User: How does this minibinder sit on its target, a thioesterase from Bdellovibrionales?

Target: MSFKYEVVIKEHHLDSYGHVNNANYMSLYEEARWEAITSGGYGYKKVQQTGFGPVVLGAEIKFLKELKLRETITITVEMLSAEGKIFKIKQQMLKADQEVASEAIFTAGFFDLKNRKLVLPTEEWLKAIELTK

Starting design: MSPAEIVRELLEENAVSEEDIQLILRKLREGKAEVTWDPRKRAFVFEIFEGNTYKVWFGPLSEYDEDIFNAAKNL

Reply: Its third strand pairs with a target strand: binder Asn52, Tyr54, Val56 and Phe58 make backbone hydrogen bonds to target Phe63, Ile61, Ala59 and Leu57, respectively. Elsewhere, binder Ala15 rests on target Ile86, and binder Arg42 lies against the like-charged target Arg116. All structures and binding outcomes here are computed, not measured.

User: What does the binder change Trp57Met do?

Reply: Trp57, on the pairing strand, only grazes target Leu57 and Gly58. The modelled interaction gets much weaker, and the mutant has no reliable pose. Such light contacts don't explain this; the ring may support the binder's own fold.

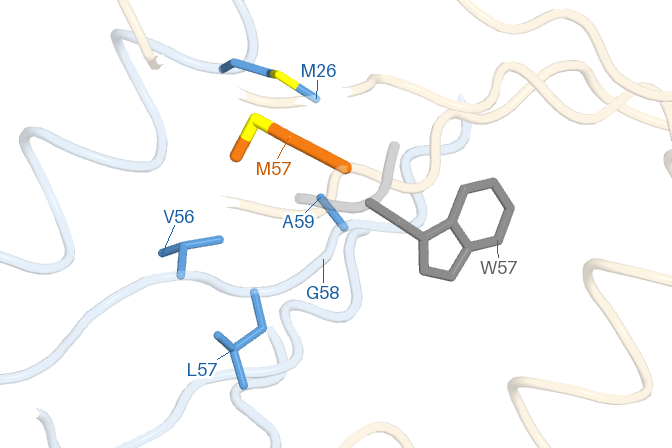
Trp57Met near target Leu57 and Gly58, with the old side chain gray, the new one orange and target residues blue. Throughout, dashed lines are the polar contacts of just the one model drawn; only those that persist from model to model count as bonds in the text.

User: And Val56Lys?

Reply: Binder Val56 packs against target Ala59 and pairs with its backbone. Predicted binding is about level. Lysine loses the packing but keeps the hydrogen bond, which may matter more.

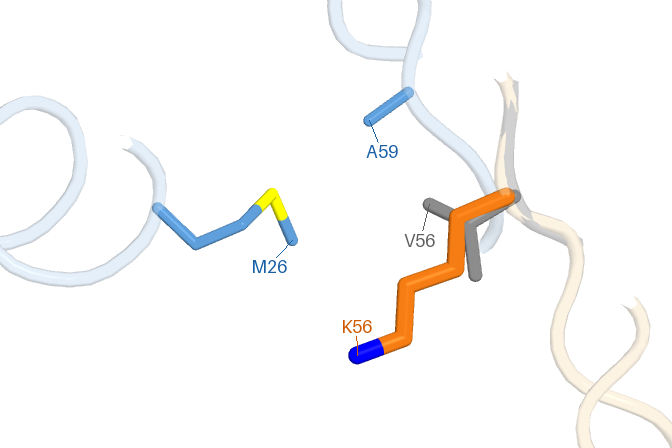
Val56Lys with target Met26 and Ala59.

User: What about Phe58Trp?

Reply: Phe58 lies on target Val56, Leu57 and Gly58. The modelled interaction hardly shifts. Tryptophan keeps the backbone bond and trades target Val56 for Met26, while binder Tyr54 leaves target Asn22. Gains and losses plausibly cancel.

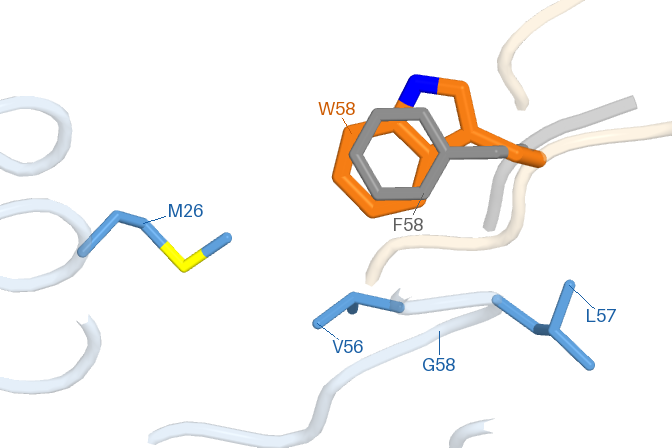
Phe58Trp with target Met26, Val56, Leu57 and Gly58.

User: How does Lys55Arg fare?

Reply: Lys55, on the pairing strand, rests against target Glu60. The change is expected to make little difference. Arginine keeps that contact and adds a salt bridge, perhaps worth little because water competes for the charges.

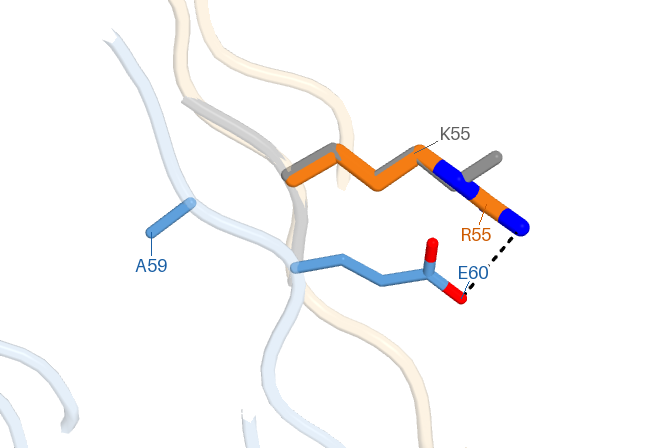
Lys55Arg beside target Ala59 and Glu60.

User: And Lys55Pro?

Reply: This replaces the same lysine against target Glu60. It is expected to hurt badly, leaving no dependable placement. Proline lacks a backbone NH and restricts the chain's shape, so it probably distorts the strand.

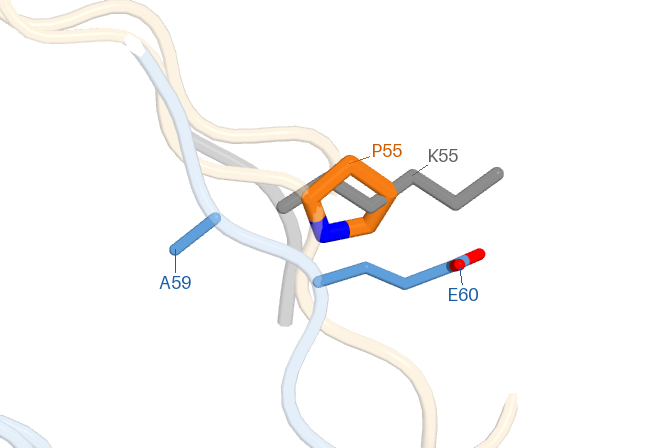
Lys55Pro beside target Ala59 and Glu60.

User: What about Lys55Trp?

Reply: With a large aromatic replacing the lysine at target Glu60, the modelled interaction holds steady. Tryptophan also packs there, suggesting that strand shape matters more than charge.

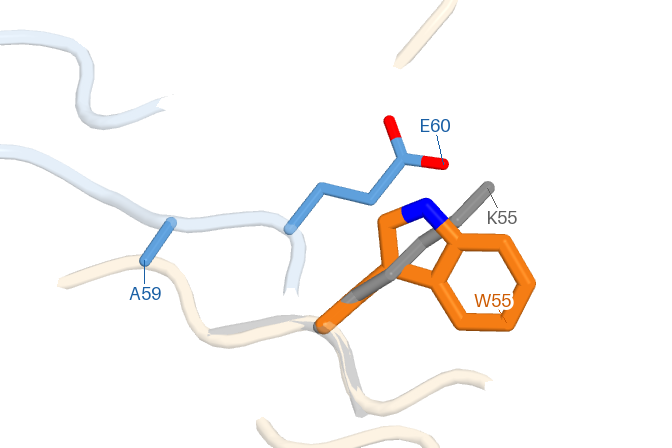
Lys55Trp beside target Ala59 and Glu60.

User: What does Asn52Tyr do?

Reply: Asn52, in the loop before the pairing strand, bonds to target Phe63's backbone through both its backbone and its side chain. The modelled interaction gets weaker. The side-chain bond disappears and binder Thr53 leaves target Lys62, though binder Phe58 reaches target Met26. The bulky ring may fit this loop poorly.

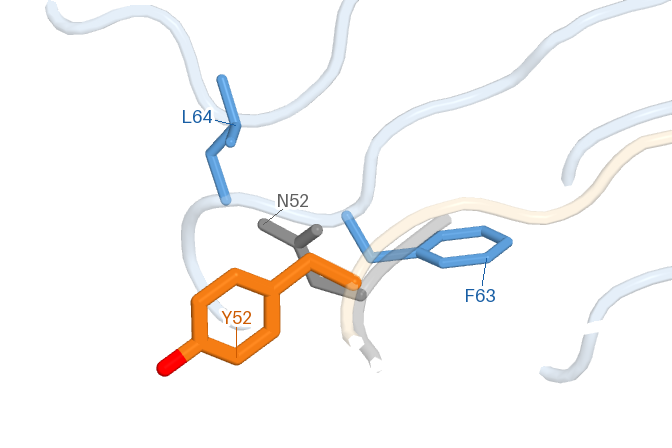
Asn52Tyr near target Phe63 and Leu64.

User: And Asn52Val?

Reply: Valine replaces the amide that bonds to target Phe63. Predicted binding stays about the same. Only the backbone bond remains there, and binder Tyr54 loses target Asn22, so the amide's bond appears dispensable.

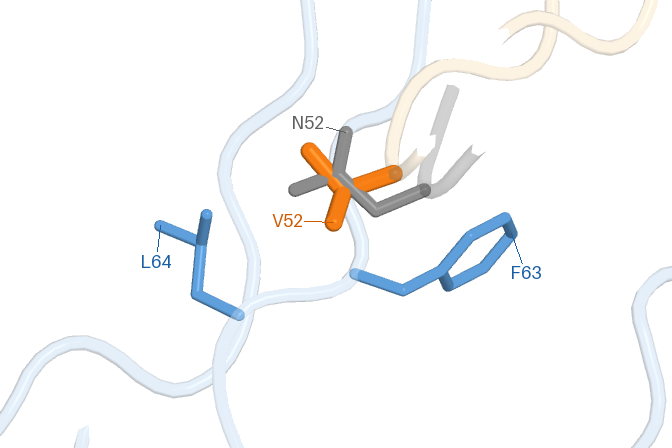
Asn52Val near target Phe63 and Leu64.

User: How about Phe58His?

Reply: A smaller, more polar ring replaces the one on target Val56, Leu57 and Gly58. This is expected neither to help nor to hurt. Histidine retains the first two contacts and the backbone bond, while binder Tyr54 loses target Asn22. A flat ring may suffice.

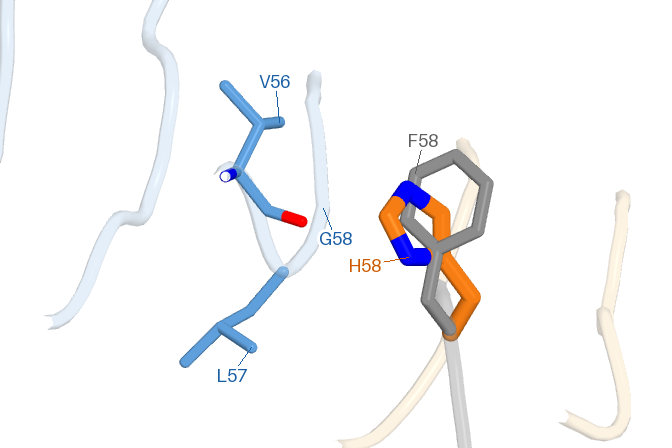
Phe58His with target Val56, Leu57 and Gly58.

User: What happens with Lys41Asp?

Reply: Lys41, in a binder loop, just brushes target Arg116. The modelled interaction is essentially unchanged. Aspartate makes no lasting target contact, so the reversed charge probably lies too far away to matter.

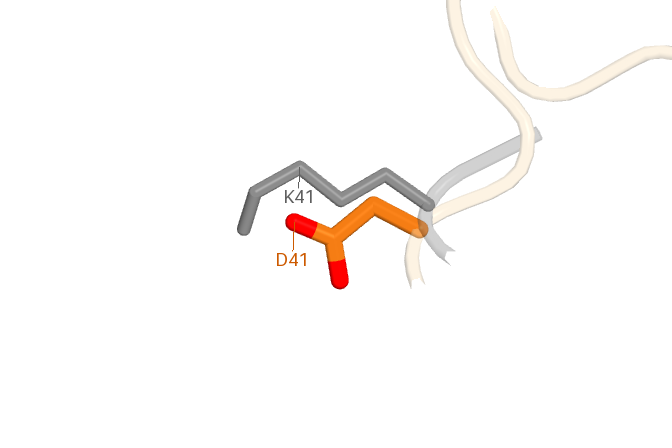
Lys41Asp, with no target residue close enough to draw.

User: And Lys41Arg?

Reply: The same lysine at the edge of target Arg116 becomes another cation. The modelled interaction gets stronger, and this mutant becomes the working design. Arginine has no consistent target contact, so the contacts leave the gain unexplained.

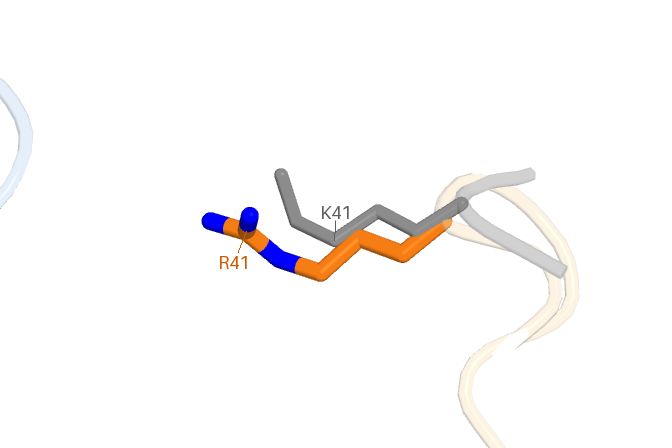
Lys41Arg, with no target residue close enough to draw.

User: What does Asn52Asp do on that background?

Reply: Asn52 still has both its bonds to target Phe63. The change is expected to hurt. Aspartate keeps only the backbone bond, but so does the tolerated valine, so the likelier problem is a negative charge near a target backbone carbonyl.

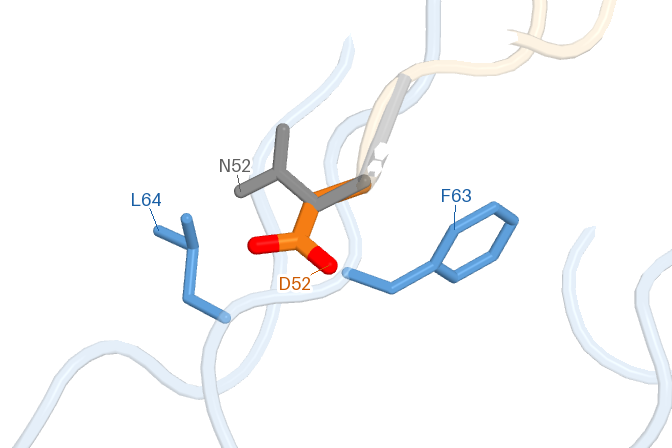
Asn52Asp near target Phe63 and Leu64.

User: And Phe58Val?

Reply: A short, branched side chain replaces the ring on target Val56, Leu57 and Gly58. The modelled interaction gets far weaker, with no trustworthy pose. Since tryptophan and histidine both serve, valine probably lacks the reach and flat face to cover this patch.

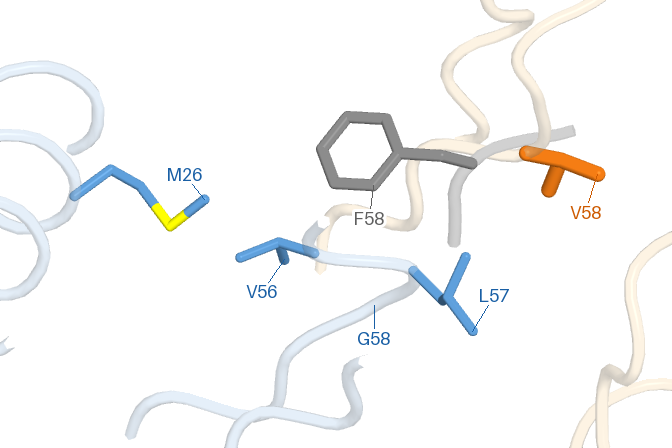
Phe58Val laid onto the earlier design's pose, with target Met26, Val56, Leu57 and Gly58.

User: What about Glu13Ile?

Reply: Glu13, in the binder's first helix, has no regular target contact. The change is expected to help and is carried forward. Isoleucine packs against target Leu118, plausibly burying nonpolar surface that glutamate suits poorly. Binder Asn14 gains a hydrogen bond to target Leu57's backbone, and the backbones of binder Arg41 and Arg42 bond to target Arg116. Meanwhile binder Phe58 loses its packing on target Gly58, as does binder Leu61 on target Arg116.

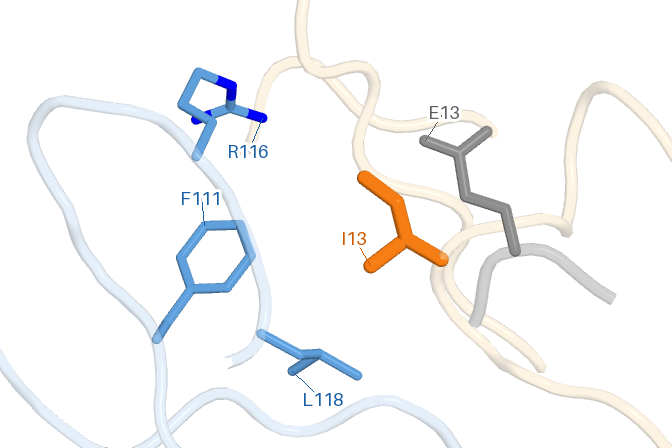
Glu13Ile with target Phe111, Arg116 and Leu118.

User: How does Pro60Tyr fare?

Reply: Pro60, late in the pairing strand, touches target Leu57 and Phe111. The modelled interaction gets stronger, so tyrosine joins the working design. It keeps both contacts, adds target Val55 and Val56, and hydrogen-bonds to the latter's backbone. Binder Val56 also reaches target Met26, while binder Asn14 loses its bond. A ring with a polar tip seems to suit this nonpolar patch and its available backbone.

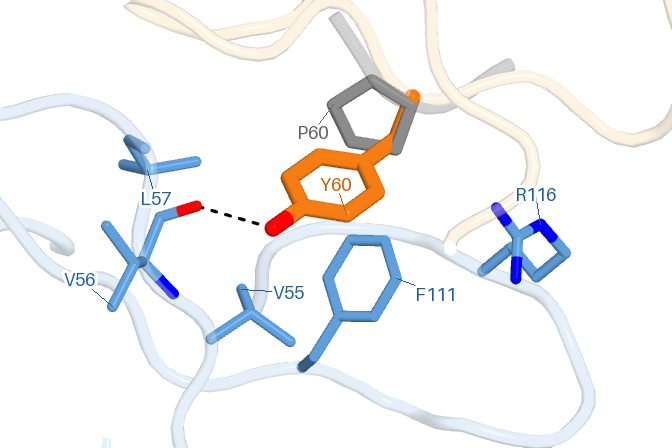
Pro60Tyr with target Val55, Val56, Leu57, Phe111 and Arg116.

User: And Phe49Leu?

Reply: Phe49, on the binder's second strand, packs against target Phe63. Predicted binding barely moves, and phenylalanine stays. Leucine only skims target Asn22 and Phe63, suggesting that this aromatic contact contributes little.

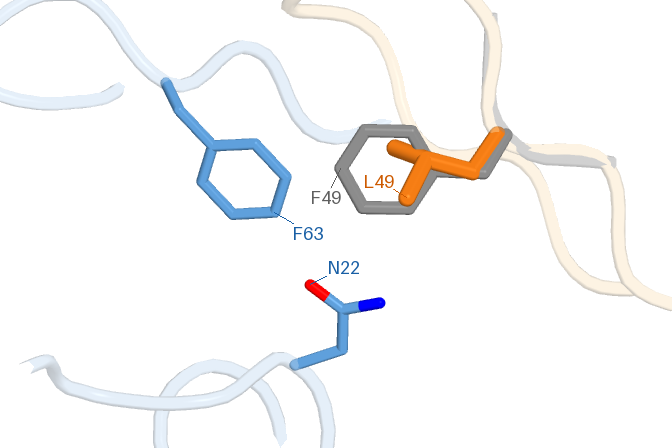
Phe49Leu with target Asn22 and Phe63.

User: What about Arg41Lys?

Reply: Binder Arg41 now bonds to target Arg116 through its backbone. The modelled interaction stays level, and arginine is retained. Lysine makes the same bond, so arginine's earlier advantage may depend on context or be uncertain.

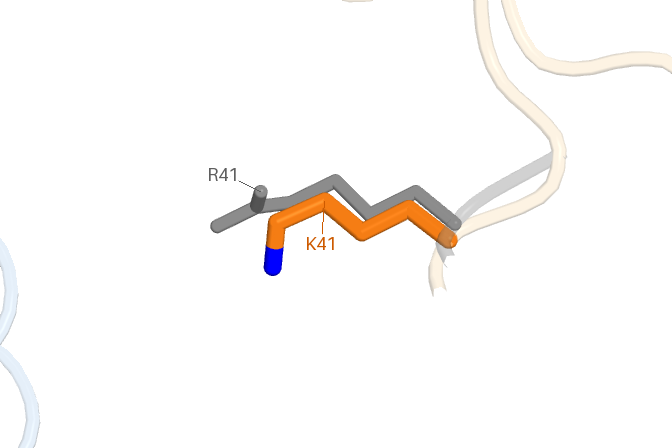
Arg41Lys, with no target residue close enough to draw.

User: Which design comes out best, and what does this target want?

Reply: The best carries Glu13Ile/Lys41Arg/Pro60Tyr. Its modelled interaction is much stronger than the starting design's, and its interface is confidently predicted.

Final design: MSPAEIVRELLEINAVSEEDIQLILRKLREGKAEVTWDPRRRAFVFEIFEGNTYKVWFGYLSEYDEDIFNAAKNL

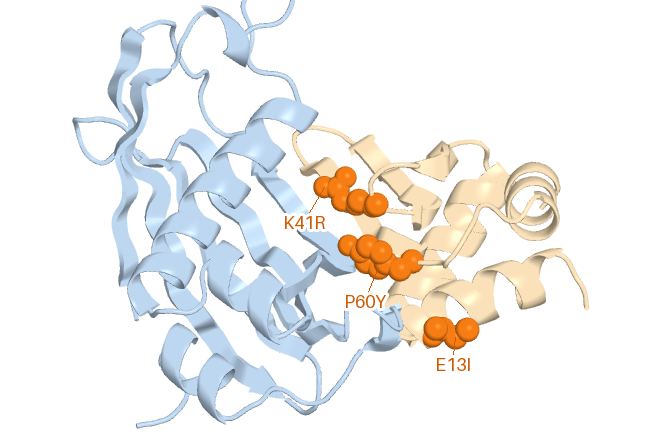
The final complex, with the target pale blue, the binder pale orange and the changed side chains as orange spheres.

The predictions favor an intact strand pairing, with binder positions 52, 54, 56 and 58 bonded to the target backbone from Phe63 to Leu57. Binder Tyr54 also covers target Asn22, Met26, Ile61 and Phe63, though no mutant tests it. Binder position 58 wants an aromatic ring, and position 57 favors tryptophan despite its slight contact. Beyond the pairing, the predictions favor tyrosine at binder position 60, against target Val55, Val56, Leu57 and Phe111, and a nonpolar isoleucine at binder position 13, against target Leu118.

Binder positions 41, 49, 55 and 56 look more forgiving, and a salt bridge to target Glu60 brings no clear predicted gain. Binder position 52 accepts asparagine or valine, but tyrosine and aspartate are expected to hurt. Above all, the predictions favor avoiding proline at binder position 55, methionine at 57 and valine at 58.